Biochemist: The target is SsrA-binding protein, with this sequence: MSKKNKVQQKQSGTVVNNRRARRNYEVLDSVEAGLVLTGTEIKAIREGRVNLSDAYGKPEGGELWLMNMHIAQYSAGSSNNHEPTRPRKLLLHKDEIIRLSRQVSERGLTLVPMRLYIRRHRAKVELAVARGRKLYDKRRAMIDREREREALQAVRR

The starting design is a 64-residue minibinder: GREIELEISLSSLNISVAEVLQILNSEVDSEPGDRFNVTLVNDSGETRTLTVVVDDDGFLEVEQ

Folding the sequences together gives this model.
Amino acid sequence: MSKKNKVQQKQSGTVVNNRRARRNYEVLDSVEAGLVLTGTEIKAIREGRVNLSDAYGKPEGGELWLMNMHIAQYSAGSSNNHEPTRPRKLLLHKDEIIRLSRQVSERGLTLVPMRLYIRRHRAKVELAVARGRKLYDKRRAMIDREREREALQAVRR
Amino acid sequence: GREIELEISLSSLNISVAEVLQILNSEVDSEPGDRFNVTLVNDSGETRTLTVVVDDDGFLEVEQ
Repeated sequence: MSKKNKVQQKQSGTVVNNRRARRNYEVLDSVEAGLVLTGTEIKAIREGRVNLSDAYGKPEGGELWLMNMHIAQYSAGSSNNHEPTRPRKLLLHKDEIIRLSRQVSERGLTLVPMRLYIRRHRAKVELAVARGRKLYDKRRAMIDREREREALQAVRR
Repeated sequence: GREIELEISLSSLNISVAEVLQILNSEVDSEPGDRFNVTLVNDSGETRTLTVVVDDDGFLEVEQ
């Protein structure tokens, strides 16, 4: 059973959350970036037909690109309808692009879109610097409670 | 699908594949095509690595 169907529709107004990313990643920092979308893309997003689950930020050519964000084609769209997973340029200050590009190239950090929203007719994304969450074996909680607590203290960092 | 680096802290690296998959099933959200590059780490800092993939039906399996 997919968890996404009902929640995605209920949250489809001007805000789209990347819940899978929030579950799987530890967020270390975040920035707001601009995002230029076509009219058909904006319409599809307002209908909730967008998926951020596979999306990530990628440095290329001195810019940052939002890859693998899926925006379904607008069914009543013209011949200029959009390609669903086209790369989309992130609008950031140059010093932010340089800093984030370095972070992604080092230490296993990833740029992940946590939220997409439309504000004053402009698309914005909350772009997080993130790494995979640190996990532990919860099945042994009763037997290994003290060791599990120590591991959790180490992971909190 | 996304490729994600994960670390699992364990008291012992003597853990079965099935147990690792149980931890992943309970802790992460996965979709077909996802890949998890998993590092198991014990209290002594010893590590073991494995790659877990999510098949087209949504089941987790170890690659290799």

Where do they meet?

Structural biologist: All structures and binding effects here are computed, not measured. The binder's first strand runs past target Y25 and pairs with the backbone of target L135. Its first helix lies against the target loop around D137, and its acidic side chains reach target R20, R133, K138, R139 and R140. This design is our first incumbent, the best so far, against which a variant is judged.

Biochemist: What does E5L/I23T/E31L/F36M do?

Structural biologist: It is predicted to destabilize the complex greatly. In the incumbent, binder I23 rests against target D137 and binder E31 forms a salt bridge with target R20, while the other two positions only graze the target. Losing that bridge and shrinking I23 may both matter, but the variant has no reliable pose to inspect.

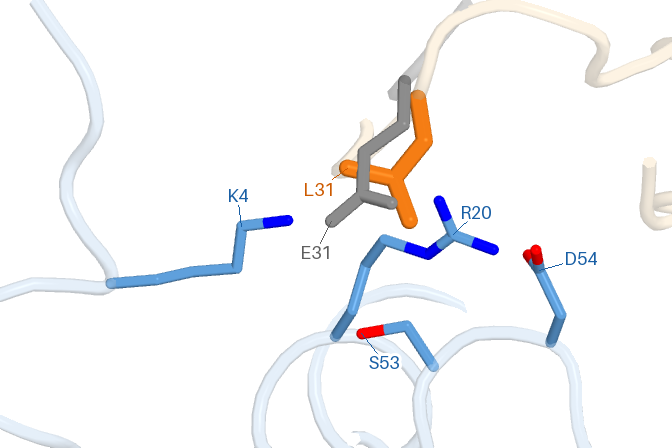
E31L is overlaid on the incumbent's pose near target R20 and D54, with the old side chain gray, the new one orange and target residues blue. Dashes in these pictures mark polar contacts in a single prediction; some don't hold up in repeat predictions, and the text doesn't count them.

Biochemist: And E3I/I23A/V28A?

Structural biologist: That is a far poorer predicted binder, with no dependable placement. Binder E3 and V28 make only marginal contacts, so one suspect is alanine's shorter reach toward target D137, though no change is isolated.

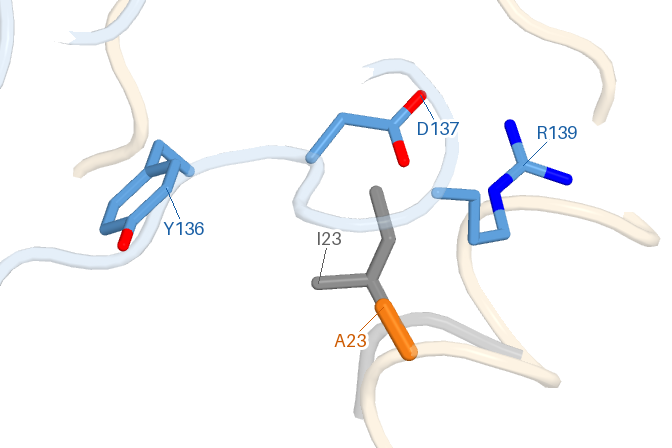
I23A is overlaid on the incumbent's pose beside target Y136, D137 and R139.

Biochemist: What about E3K/E31Q?

Structural biologist: It is predicted to be very harmful, and its contacts are uncertain. Glutamine keeps the size of binder E31 but lacks the charge that pairs with target R20. The lysine also adds positive charge near an already basic site.

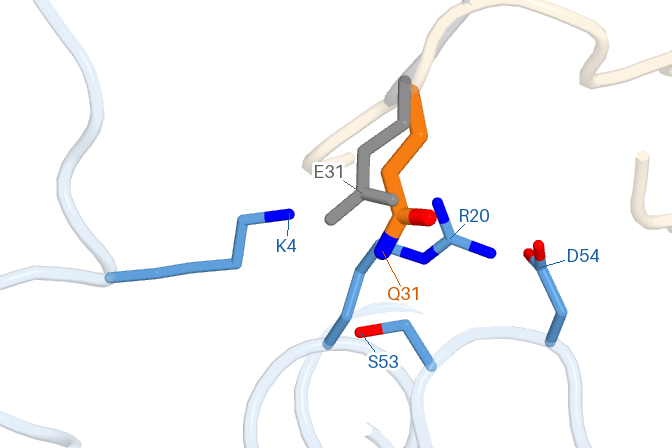
E31Q is superimposed on the incumbent near target R20, S53 and D54.

Biochemist: How does I4F/E31S fare?

Structural biologist: It is a poorer predicted binder. Binder I4, on the first strand, sits against target N24 and Y25, where phenylalanine may be too bulky, and serine cannot keep the salt bridge to target R20. Without a trustworthy pose, both reasons are inferences.

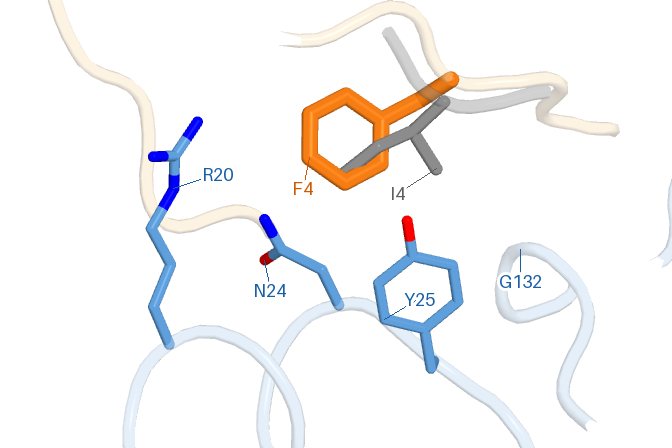
I4F is shown with target R20, N24, Y25 and G132.

Biochemist: What happens with L10T/E19L/Q22E/E27F?

Structural biologist: The set is predicted to destabilize the complex severely, leaving its geometry unresolved. On the incumbent's helix, E19 pairs with target R139 and R140, and E27 with target R133 and K138. Hydrophobic replacements could leave those charges without partners.

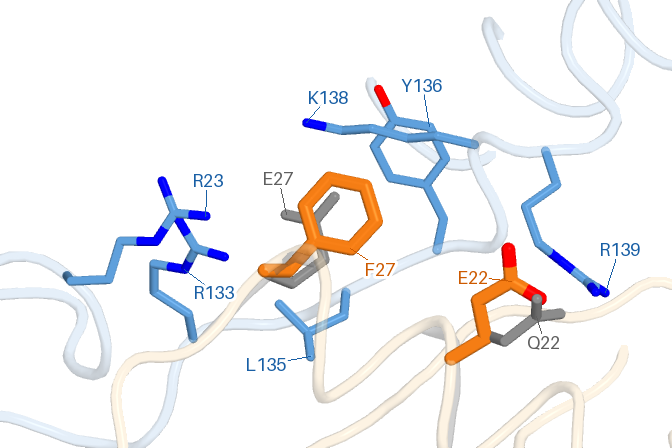
E27F and Q22E are overlaid on the incumbent near target R133, K138 and R139.

Biochemist: And R2K/S9P/N14D?

Structural biologist: This is a much poorer predicted binder that cannot be placed with confidence. Binder S9 makes a backbone hydrogen bond with target L135, and proline, lacking an amide hydrogen, may disrupt that strand pairing. The hydrogen bond from binder R2 to target Y25 may also go.

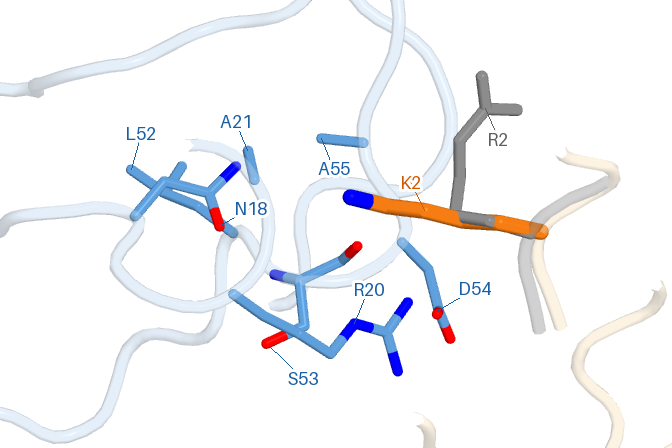
R2K is superimposed on the incumbent near target R20, S53 and D54.

Biochemist: What of I4F/E19G/D43N?

Structural biologist: It is predicted to be very harmful, with no clear pose. Phenylalanine again may crowd target Y25, while glycine removes the salt bridges of binder E19 and could loosen the helix. Binder D43 has no lasting contact to lose.

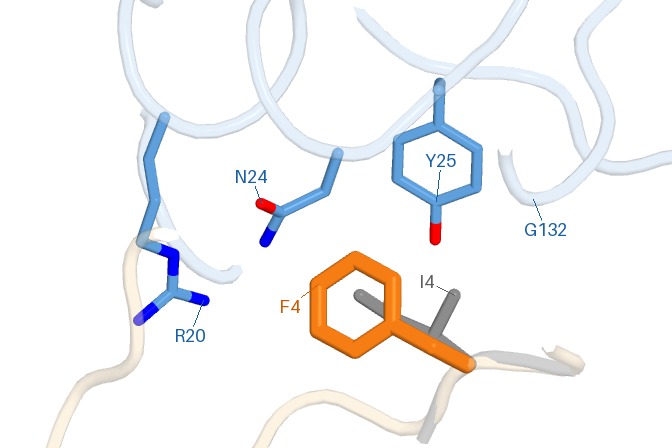
I4F is overlaid on the incumbent beside target N24 and Y25.

Biochemist: How about S9Y/E27Q/L60H?

Structural biologist: It is predicted to stabilize the complex and becomes the incumbent. Binder Y9 keeps the backbone bond to target L135, adds one to D137, and lies against target K134 and Y136, both plausible partners for an aromatic ring. Binder Q27 trades its salt bridges for a hydrogen bond to the backbone of target Y136, and binder H60 makes no steady contact. Elsewhere, binder R2 leaves target Y56, and binder Q22 loses its hydrogen bond to target R139. No single change can take the credit.

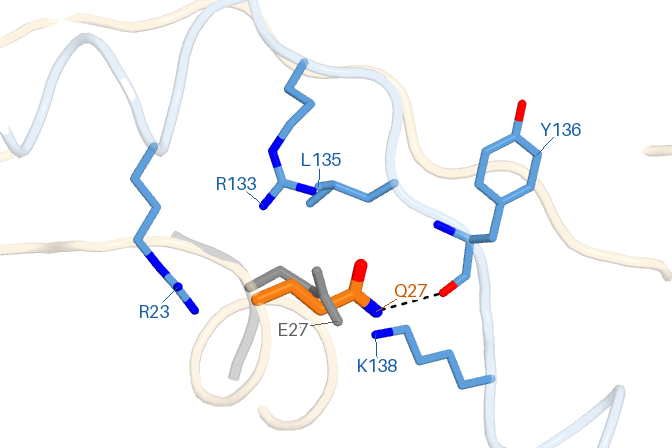
E27Q is shown among target R133, L135, Y136 and K138.

Biochemist: From there, what does S11E/Q22M/E31F do?

Structural biologist: It is predicted to destabilize the complex strongly. No reliable pose emerges, but phenylalanine cannot replace the charge pairing of binder E31 with target R20. The contact of binder S11 with target R140 may change too.

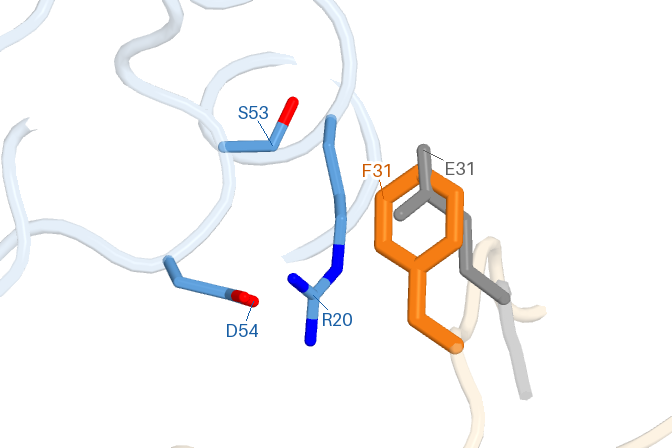
E31F is shown with target R20, S53 and D54.

Biochemist: And G1A/S11D/E19I/Q22R?

Structural biologist: That is a far poorer predicted binder of uncertain placement. Binder E19 and Q22 now only brush target R139, so their old contacts explain little. Removing an acid and adding arginine there might cause repulsion.

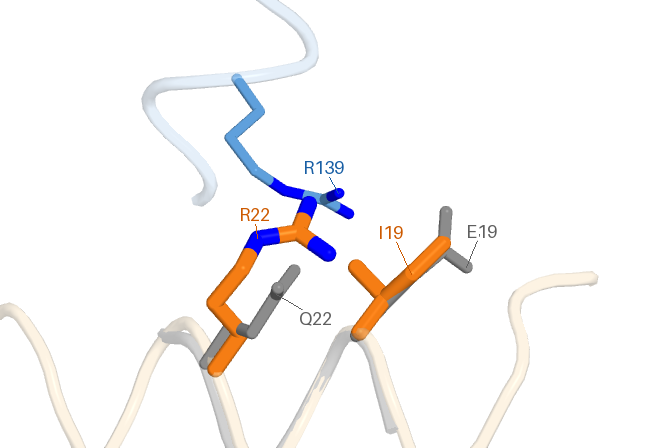
Q22R and E19I are overlaid on the incumbent beside target R139.

Biochemist: What comes of G1A/Q22H/I23R?

Structural biologist: It is predicted to be very harmful. Arginine might seem a natural partner for target D137, but no convincing pose supports that. It replaces the compact hydrophobic contact of binder I23 and may be repelled by target K138 and R139.

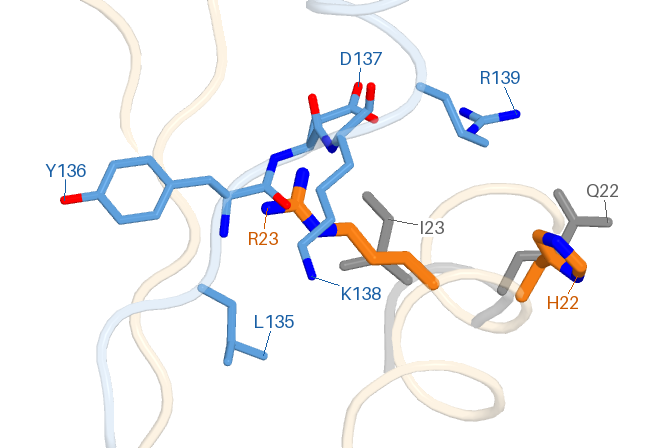
Q22H and I23R are superimposed on the incumbent near target D137, K138 and R139.

Biochemist: What about Y9D/Q27E?

Structural biologist: The pair is predicted to be harmless, with no clear gain, so the incumbent stays. Binder D9 still contacts target K134 and Y136 and pairs with L135, but loses the backbone bond to D137. Binder E27 regains its salt bridges to target R133 and K138, and binder R2 returns to target Y56. Gains and losses may cancel.

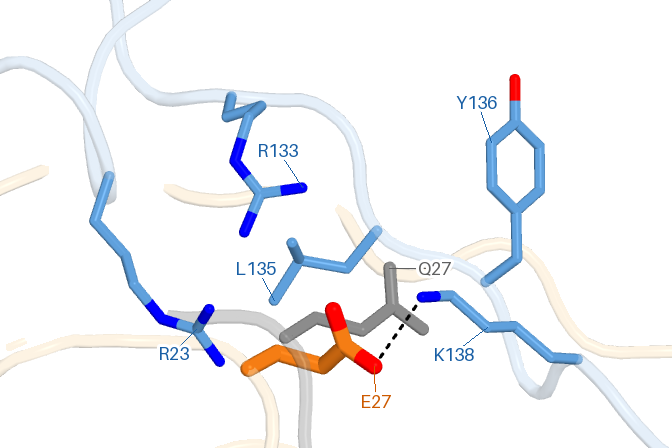
Q27E is shown with target R23, R133, L135 and K138.

Biochemist: And E7R/Q22E?

Structural biologist: It is predicted to destabilize the complex greatly, leaving no dependable pose. Binder E7 pairs with target L135 through its backbone, which arginine could also do, so that contact does not explain the result. Reversing the charge near target K134 might.

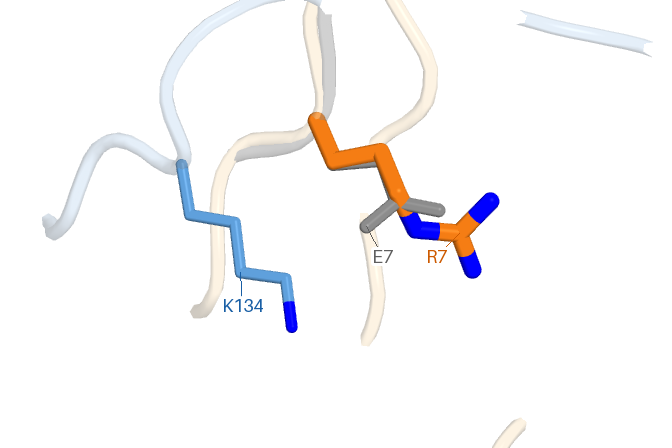
E7R is overlaid on the incumbent next to target K134.

Biochemist: How does R2T/E5D turn out?

Structural biologist: It is a far better predicted binder, and both changes carry forward. Binder R2 hydrogen-bonds to target Y25 and presses against Y25 and D54, whereas threonine only skims target R20, S53 and D54. Binder position 5 remains peripheral. The contacts do not explain the gain. Perhaps it helps to remove a positive charge near target R20, or threonine suits the strand, but the changes are not separated.

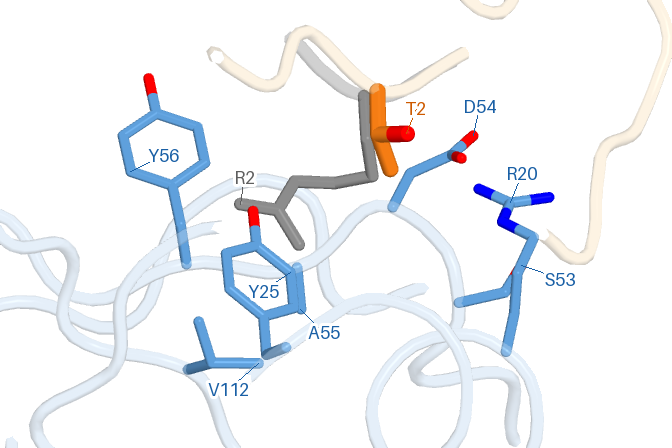
R2T is shown among target R20, Y25, S53 and D54.

Biochemist: What does I4V/L10I/N25Q/D29L do?

Structural biologist: It is predicted to be helpful and becomes the incumbent. In the binder loop, L29 keeps the backbone bond to target N24 and the contacts with R20 and R23, and also reaches target R19. Leucine may suit the aliphatic stems of those arginines. Binder V4 still meets target Y25 but gives up N24, while binder I10 and Q25 make little or no contact. The gain belongs to the set.

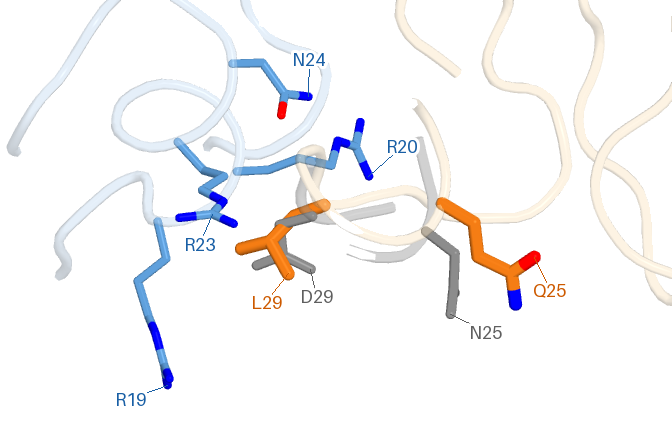
D29L and N25Q are shown with target R19, R20, R23 and N24.

Biochemist: And T2Y/E19D/I23D/V28N?

Structural biologist: It is predicted to be very harmful, and its pose is uncertain. Replacing binder I23 with aspartate would put like charges together at target D137. The shorter binder D19 may also miss target R139, and tyrosine may crowd target D54.

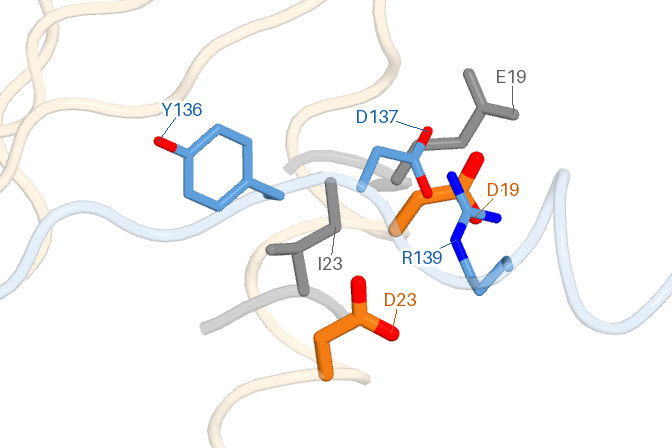
I23D and E19D are overlaid on the incumbent near target Y136, D137 and R139.

Biochemist: Which design is best overall?

Structural biologist: The one carrying R2T/I4V/E5D/S9Y/L10I/N25Q/E27Q/D29L/L60H, a far better predicted binder than the start: GTEVDLEIYISSLNISVAEVLQILQSQVLSEPGDRFNVTLVNDSGETRTLTVVVDDDGFHEVEQ

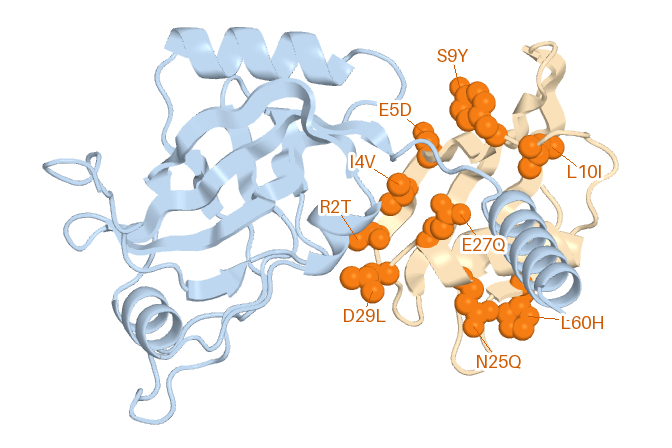
The final complex shows the target in pale blue and the binder in pale orange, with side chains that differ from the start as orange spheres.

Biochemist: So what does this target want from a binder?

Structural biologist: The predictions favor a strand whose positions 7 and 9 pair with the target backbone at L135, with aliphatic side chains at 4, 6 and 8. They favor isoleucine at 23 against target D137, acids at 31 and 34 for target R20, and an acid at 19 for target R139. Threonine at 2 and leucine at 29 belong to helpful sets, while binder Y9 with Q27 does about as well as D9 with E27.

They disfavor proline in the pairing strand, phenylalanine at 4, and added positive charge facing this basic surface. Every variant that replaces binder I23 or E31 is a poorer predicted binder, though always with other changes alongside, so the importance of each position remains an inference.